# An antibody Fv against a MoaD/ThiS family protein

The target is a MoaD/ThiS family protein from Verrucomicrobiales, possibly a single domain of it: MVLKIILFSVLQDVAGEQQIEMEVPMCGCNVEELLQFLYGKWAELEKWDSVIRIAVEHDYVDRTFKLRDGHVVALMPPMQGG

The starting binder is an antibody Fv: VH: EVQLVESGGGLVQPGGSLRLSCAASGFTLSDHGMSWVRQAPGKGLEWVSVIRVRGTILYADSVKGRFTISRHNSKNTLYLQMNSLRAEDTAVYYCARDQLGLDVWGQGTTVTVSS VL: DIVMTQSPSFLSASVGDRVTITCRASQGFDVIVAWYQQKPGKAPKLLIYANSILDSGVPSRFSGSGSGTEFTLTISSLQPEDFATYYCQQSRFGSPLTFGQGTKLEIK

Co-folded model of the target and the binder:
């Protein structure tokens, strides 16, 4: 399964990337499993785990959301108004 | 190859109805956000409706209550049911896949609402 | 609803020029922007998404920038094939999409 992960704001700085295209281990990967995989590669991201907001293709999702091949996943820090 | 093909456009009188279809190939339509976008002759782009990955459906105020977006998963097809059509609904209608941008577009199908 | 105000509405420039098109959103909270090119008789083509990420196959002379309420599309060295109409499009996660009114770019 190939995913595109888009990092916003401070998360770009933490990972050193704006976007990541990655192949993840297959069947039934959900958002929580993706996050754990990312934290294994970019340990500094895990410090944001409790506040990170996740969207898939413009929809906010919870961590149980099942990812599909070709999904675009947005990772966002907490937003301050404006 | 990823492709979208619209159909179902035509000439219709005001107050009439049409159903537009958008057949997808090369990807599973129900796994992605899908939008309808229209463009009146000589005018800019106007977003019409979206169905998103969690099933959220949104409409532009100009079509709310008259248009219904839906999809048929086994046919890999998106629909736009247009009721109570008005002259201002005259446009080319595009379907598009949304991955934080409308990255795949169909060729468009033309709807003309005229007496 | 978020109103997108695109400027300029018309732009005339020469091959080789640097061109900048601006979109302003009425609100900045969770707004992200995409940019599209449309040639006469054709469907729009995605250029930039997520404010600054170039879509696959788009020439590197195109770039996007901005955050909050102000976003720009820049063409660093205008080519003859860049003659088109350009649209910005905002999305706010969980919200409707809106397009700017467009910028028609003509070659001088």

Residues are numbered sequentially along each chain, not by an antibody scheme. HC and LC mark the binder's heavy and light chains. All structures here are computed, and each mutation's effect is inferred from a model's assessment of the interface, with nothing measured.

The site combines target strand residues, including K4, I6, F8, A55, V72, A74 and M76, with a loop running through E57, H58, D59 and Y60. At the start, the HC loops meet target E57 to D59 and the stretch from R68 to V72. LC CDR-L3 lies across the strands and target H58, while CDR-L1 reaches target R53 and M79, and CDR-L2 meets target I6 and Q19. Each design is compared with the parent sequence, meaning the best one so far.

## CDR-H3 and CDR-L2 on either side of target K4

HC Q99→R gives a predicted gain and becomes the parent sequence. The glutamine in this CDR-H3 position rests against target E57 and V72, hydrogen-bonding to E57 and the G70 backbone. Arginine gives up the E57 hydrogen bond but keeps the rest, and HC H32 now touches G70. A positive charge near acidic E57 may be the advantage, even though it also comes close to positive target K4.

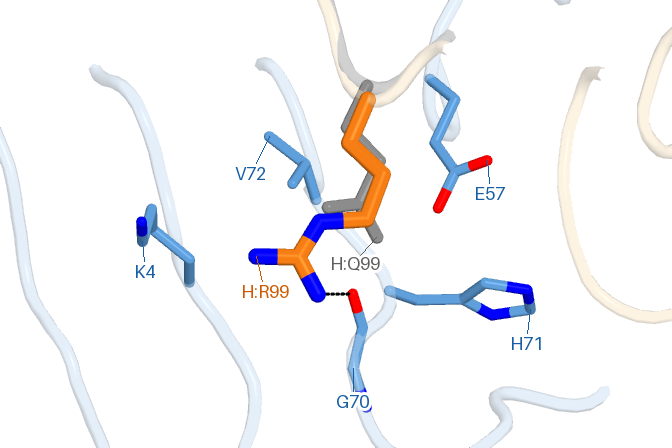
HC Q99→R with target K4, E57, G70, H71 and V72; the old side chain is gray, the new one orange and the target residues blue. In every panel, a dashed line is a polar contact in that particular model; the discussion ignores those that don't recur across predictions.

LC Y49→D + I53→V is predicted to bind worse. Framework residue LC Y49 hydrogen-bonds to target K4 and Q19, whereas aspartate makes only a salt bridge to K4. In CDR-L2, valine touches target Q18 and Q19 but lacks the isoleucine's contact with I6. The new ion pair apparently fails to repay what the larger side chains provide, though the mutations cannot be judged separately.

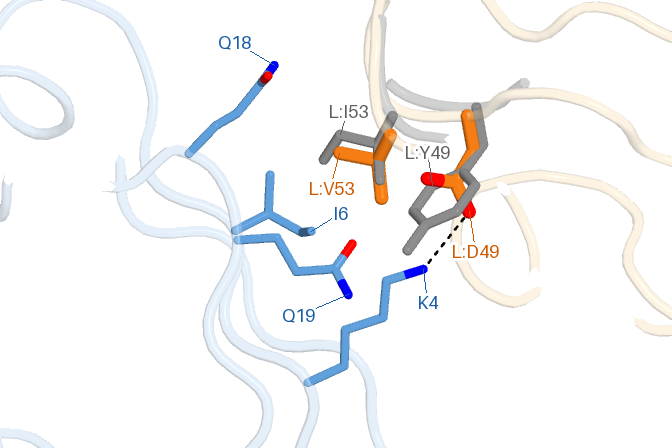
LC Y49→D + I53→V with target K4, I6, Q18 and Q19.

HC R99→A brings a predicted loss. Alanine still touches target E57, and its backbone bonds to H58, but it reaches neither V72 nor G70. That reach seems to be worth more than relief from the charge near target K4.

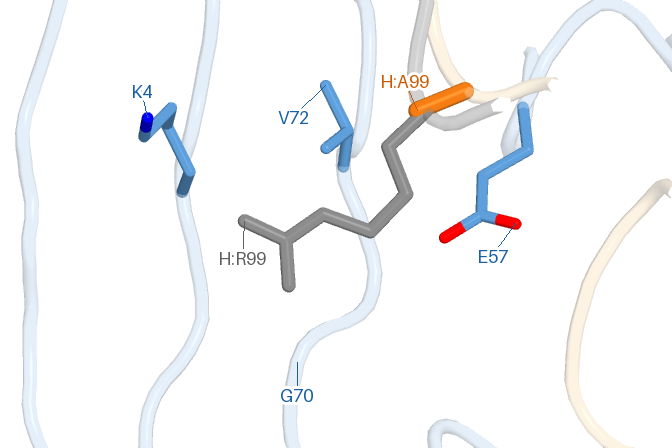
HC R99→A with target K4, E57, G70 and V72.

## The HC aspartates and the LC aromatic at position 93

HC D31→N + D98→E leaves predicted binding about the same, and the parent sequence stays. In CDR-H1, asparagine loses the salt bridge to target R68 but still leans on that residue and keeps the backbone bond to H71. In CDR-H3, glutamate touches target H58 where aspartate hydrogen-bonds to it. HC R99 gains a salt bridge to target E57, so either these polar links matter little or the changes offset one another.

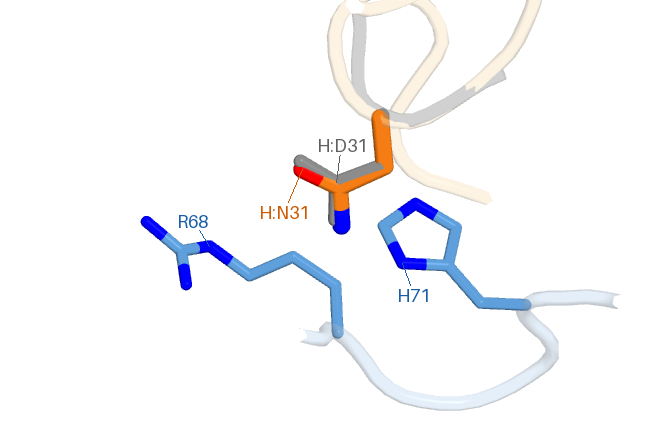
HC D31→N with target R68 and H71.

LC S52→I + F93→W is predicted to be harmless, but offers no gain and is not kept. Isoleucine in CDR-L2 settles against target Q18, which serine only grazes. In CDR-L3, tryptophan covers the same target residues as phenylalanine: F8, A55, H58, Y60, A74 and M76. This largely nonpolar patch appears to accept either aromatic side chain.

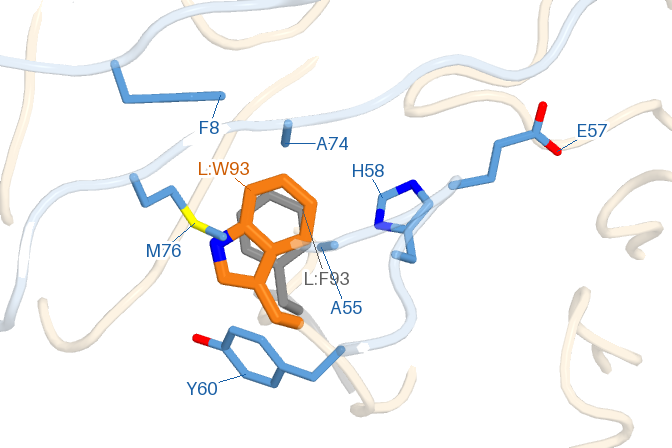
LC F93→W with target F8, A55, E57, H58, Y60, A74 and M76.

## CDR-H2, CDR-H3 and CDR-L3 around target E57 to Y60

With HC R52→Q + R99→Y, the binder is far less likely to bind, by the model. The CDR-H2 arginine lies along target H58 and D59; glutamine keeps touching D59 and bonds to the H58 backbone. Tyrosine at HC 99 retains target V72 and adds a backbone bond to H58, but loses E57 and G70. Those losses are a plausible cause, although the pair also removes positive charge at both positions beside an acidic loop.

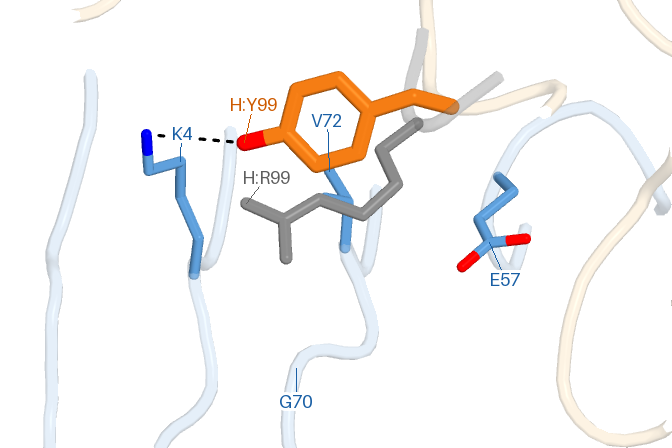
HC R99→Y with target K4, E57, G70 and V72.

HC R99→S is predicted to be harmful. Like alanine, serine touches target E57 and bonds through its backbone to H58, leaving V72 and G70 behind. A hydroxyl on so short a side chain seems no substitute for arginine's length and charge.

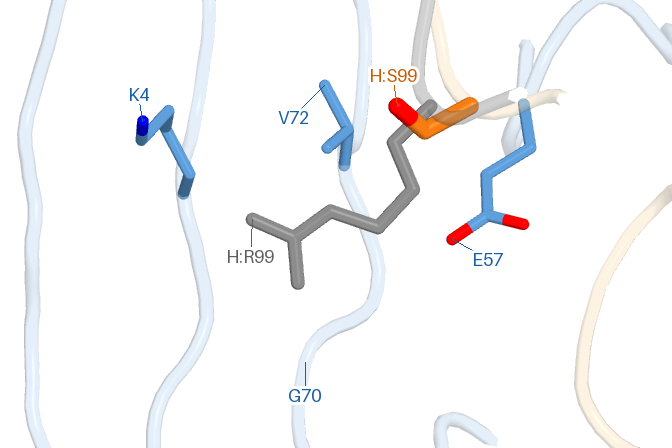
HC R99→S with target K4, E57, G70 and V72.

For LC F93→D + G94→R, the model predicts worse binding. Of the patch covered by phenylalanine, aspartate touches only target Y60, and it brings a negative charge near D59. Arginine loses the glycine's backbone-to-backbone bond with target H58 and finds no lasting partner. Both uncovering a nonpolar surface and breaking that bond could contribute.

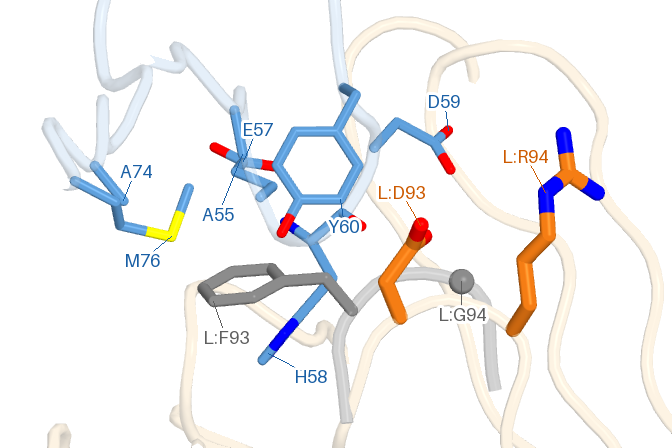
LC F93→D + G94→R with target A55, E57, H58, D59, Y60, A74 and M76.

HC D98→N + LC I32→P makes no appreciable predicted difference and is set aside. Asparagine only brushes target E57 and H58, without the aspartate's hydrogen bond to H58. Proline in CDR-L1 preserves the isoleucine's contact with target F8. Nearby, HC T56 gains a bond to target D59 as HC V53 loses one. Together with the glutamate variant, this suggests that the HC D98 hydrogen bond is dispensable.

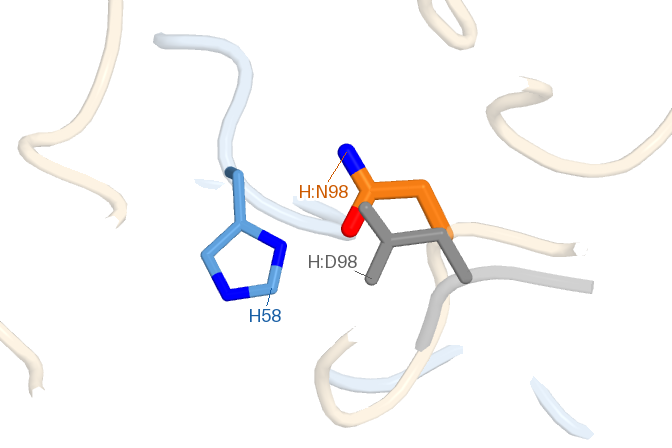
HC D98→N with target H58.

HC R52→S + LC G94→S is predicted to bind better, and both mutations enter the parent sequence. HC S52 hydrogen-bonds to target D59, which the arginine merely lies against. LC S94 keeps the backbone bond to target H58 and adds hydrogen bonds to D59 and the Y60 backbone. HC T56 also bonds to D59, while HC V53 and R54 give up their backbone bonds to it. Small hydroxyl groups seem to suit this carboxylate, since they can donate hydrogen bonds without crowding the loop. Neither serine is tested alone, so the credit belongs to the pair.

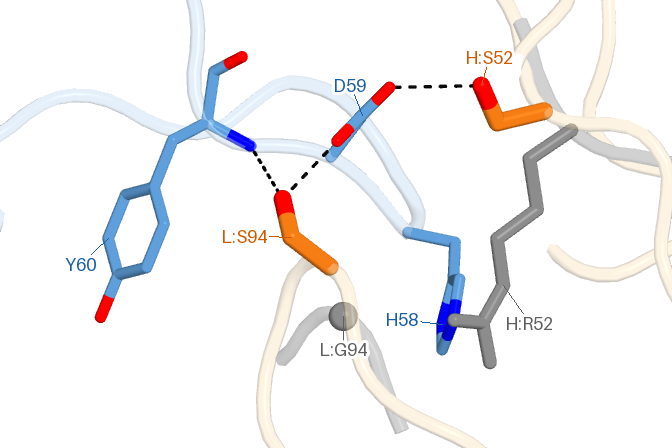
HC R52→S + LC G94→S with target H58, D59 and Y60.

## CDR-L1, CDR-L2 and CDR-H3 over the strands and the target's tail

LC F29→I is predicted to be neutral and is not carried forward. The CDR-L1 phenylalanine lies against target M79 and Q80, while isoleucine makes only glancing contact. These residues sit near the target's C-terminus, where possible flexibility could make packing worth little.

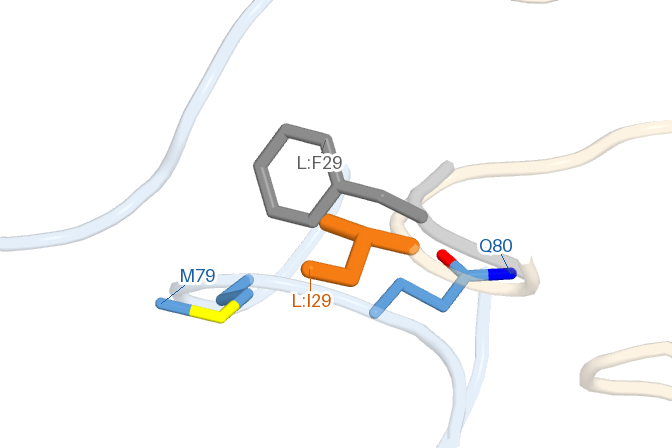
LC F29→I with target M79 and Q80.

LC A50→I causes a large predicted loss. The CDR-L2 alanine touches target F8, and isoleucine touches both F8 and I6. The contacts alone do not explain the result. One possibility is that a branched side chain is too bulky here and disturbs how the LC sits on the strand.

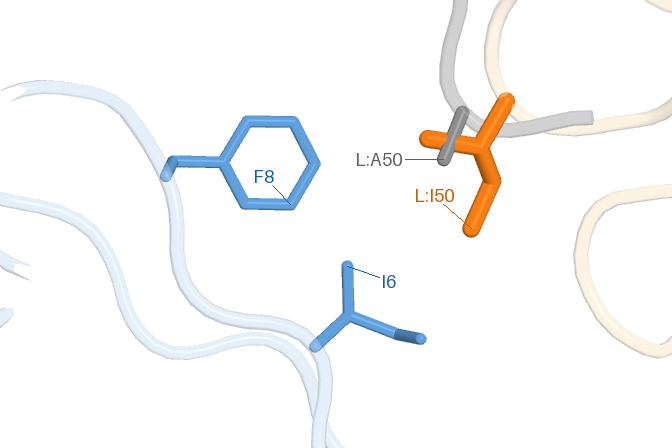
LC A50→I with target I6 and F8.

HC R99→N is predicted to bind much worse. Asparagine keeps target V72 but loses E57 and the G70 backbone bond. In CDR-H2, HC V53 also leaves target E57 and HC T56 loses its bond to D59. As with alanine and serine, the side chain appears too short to span E57, V72 and G70.

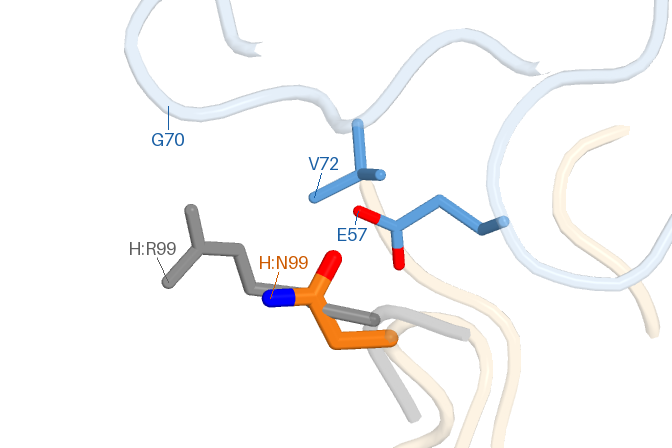
HC R99→N with target E57, G70 and V72.

LC D30→V makes binding less likely, by the model. The CDR-L1 aspartate forms a salt bridge with target R53 and touches M79, while valine makes no persistent contact. Since loosening the M79 contact at LC 29 has little effect, the lost ion pair is the likelier cause.

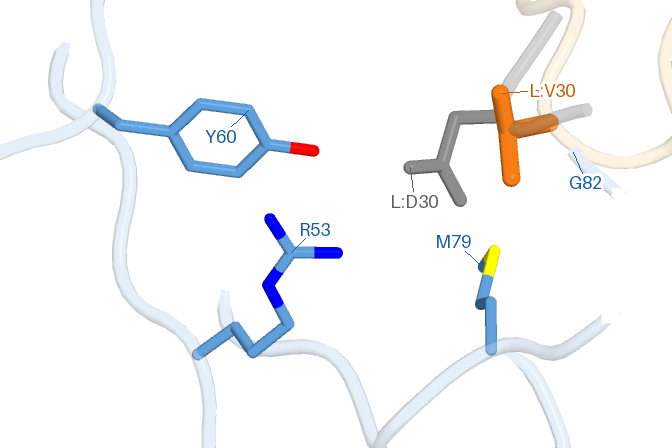
LC D30→V with target R53, Y60, M79 and G82.

With LC I53→L, predicted binding is essentially unchanged, so isoleucine stays. Both side chains meet target I6, Q18 and Q19, and LC Y49 picks up contact with I6 and a hydrogen bond to Q19. An aliphatic group of this size seems to serve with either branching pattern.

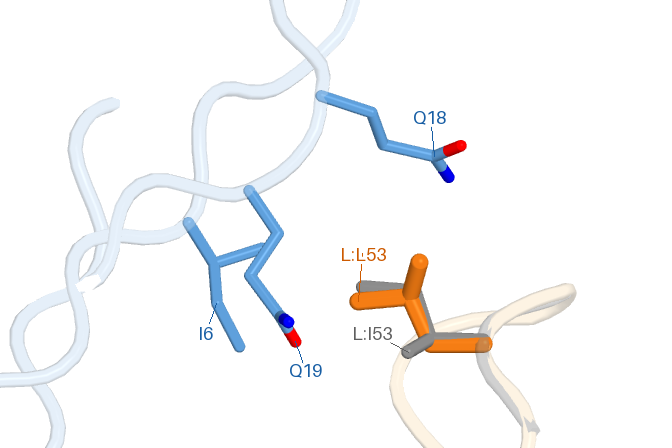
LC I53→L with target I6, Q18 and Q19.

## CDR-L3 beside target D59

LC S94→R is predicted to be very harmful. Arginine retains the backbone bond to target H58 and forms a salt bridge with D59, but loses the serine's hydrogen bond to the Y60 backbone. A compact donor apparently fits this loop better than a long cation, despite the complementary charge. This agrees with the earlier predicted loss when LC R94 accompanies LC D93.

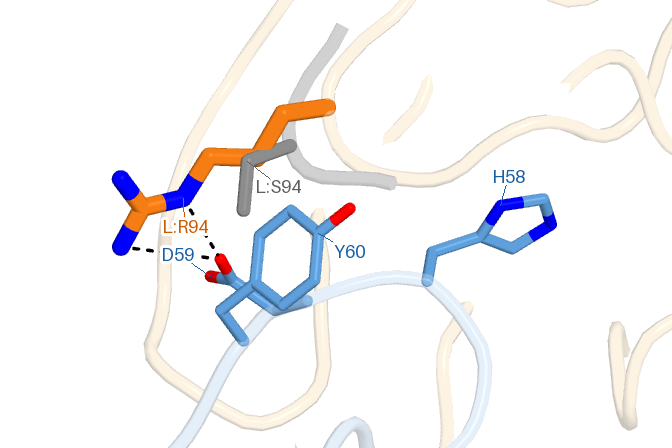
LC S94→R with target H58, D59 and Y60.

## The complex as a whole

The best design overall carries HC R52→S + HC Q99→R + LC G94→S. It is predicted to bind far better than the starting Fv, although confidence in the modelled interface is only moderate.

Its sequence is: VH: EVQLVESGGGLVQPGGSLRLSCAASGFTLSDHGMSWVRQAPGKGLEWVSVISVRGTILYADSVKGRFTISRHNSKNTLYLQMNSLRAEDTAVYYCARDRLGLDVWGQGTTVTVSS VL: DIVMTQSPSFLSASVGDRVTITCRASQGFDVIVAWYQQKPGKAPKLLIYANSILDSGVPSRFSGSGSGTEFTLTISSLQPEDFATYYCQQSRFSSPLTFGQGTKLEIK

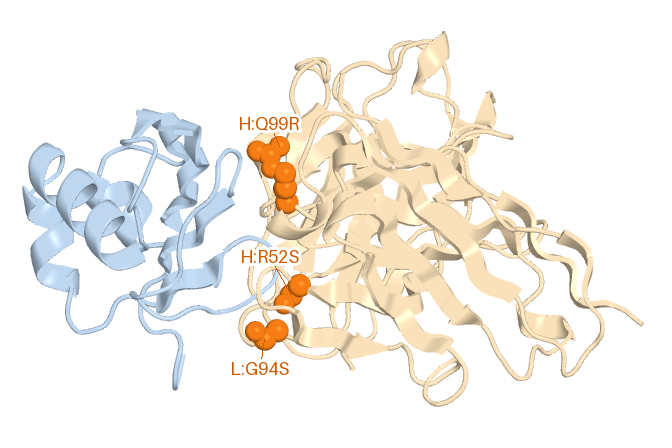
The whole final complex, with the target pale blue, the binder pale orange and the side chains that differ from the start as orange spheres.

## What the target wants from a binder

The predictions favor a binder centered on the target loop from E57 to Y60. At HC 99 they favor arginine, long enough to span target E57, V72 and the G70 backbone. Around target D59 they favor small hydrogen-bond donors, serine at HC 52 together with serine at LC 94. Beside the loop, they support an aromatic side chain at LC 93 over target A55, Y60, A74 and M76, aspartate at LC 30 facing target R53, and alanine at LC 50 against target F8. On less direct evidence, tyrosine at LC 49 and isoleucine or leucine at LC 53 are worth keeping.

The substitutions tried at HC 31 and 98 and at LC 29, 32 and 52 appear tolerated, though most are tested only in pairs. The predictions argue against shortening HC 99, adding bulk at LC 50, placing arginine at LC 94 and removing the acid at LC 30, and probably against an acid at LC 93. In these models, an extra salt bridge or nonpolar contact is no assurance of a gain, and the size of the side chain appears to matter as much as its chemistry.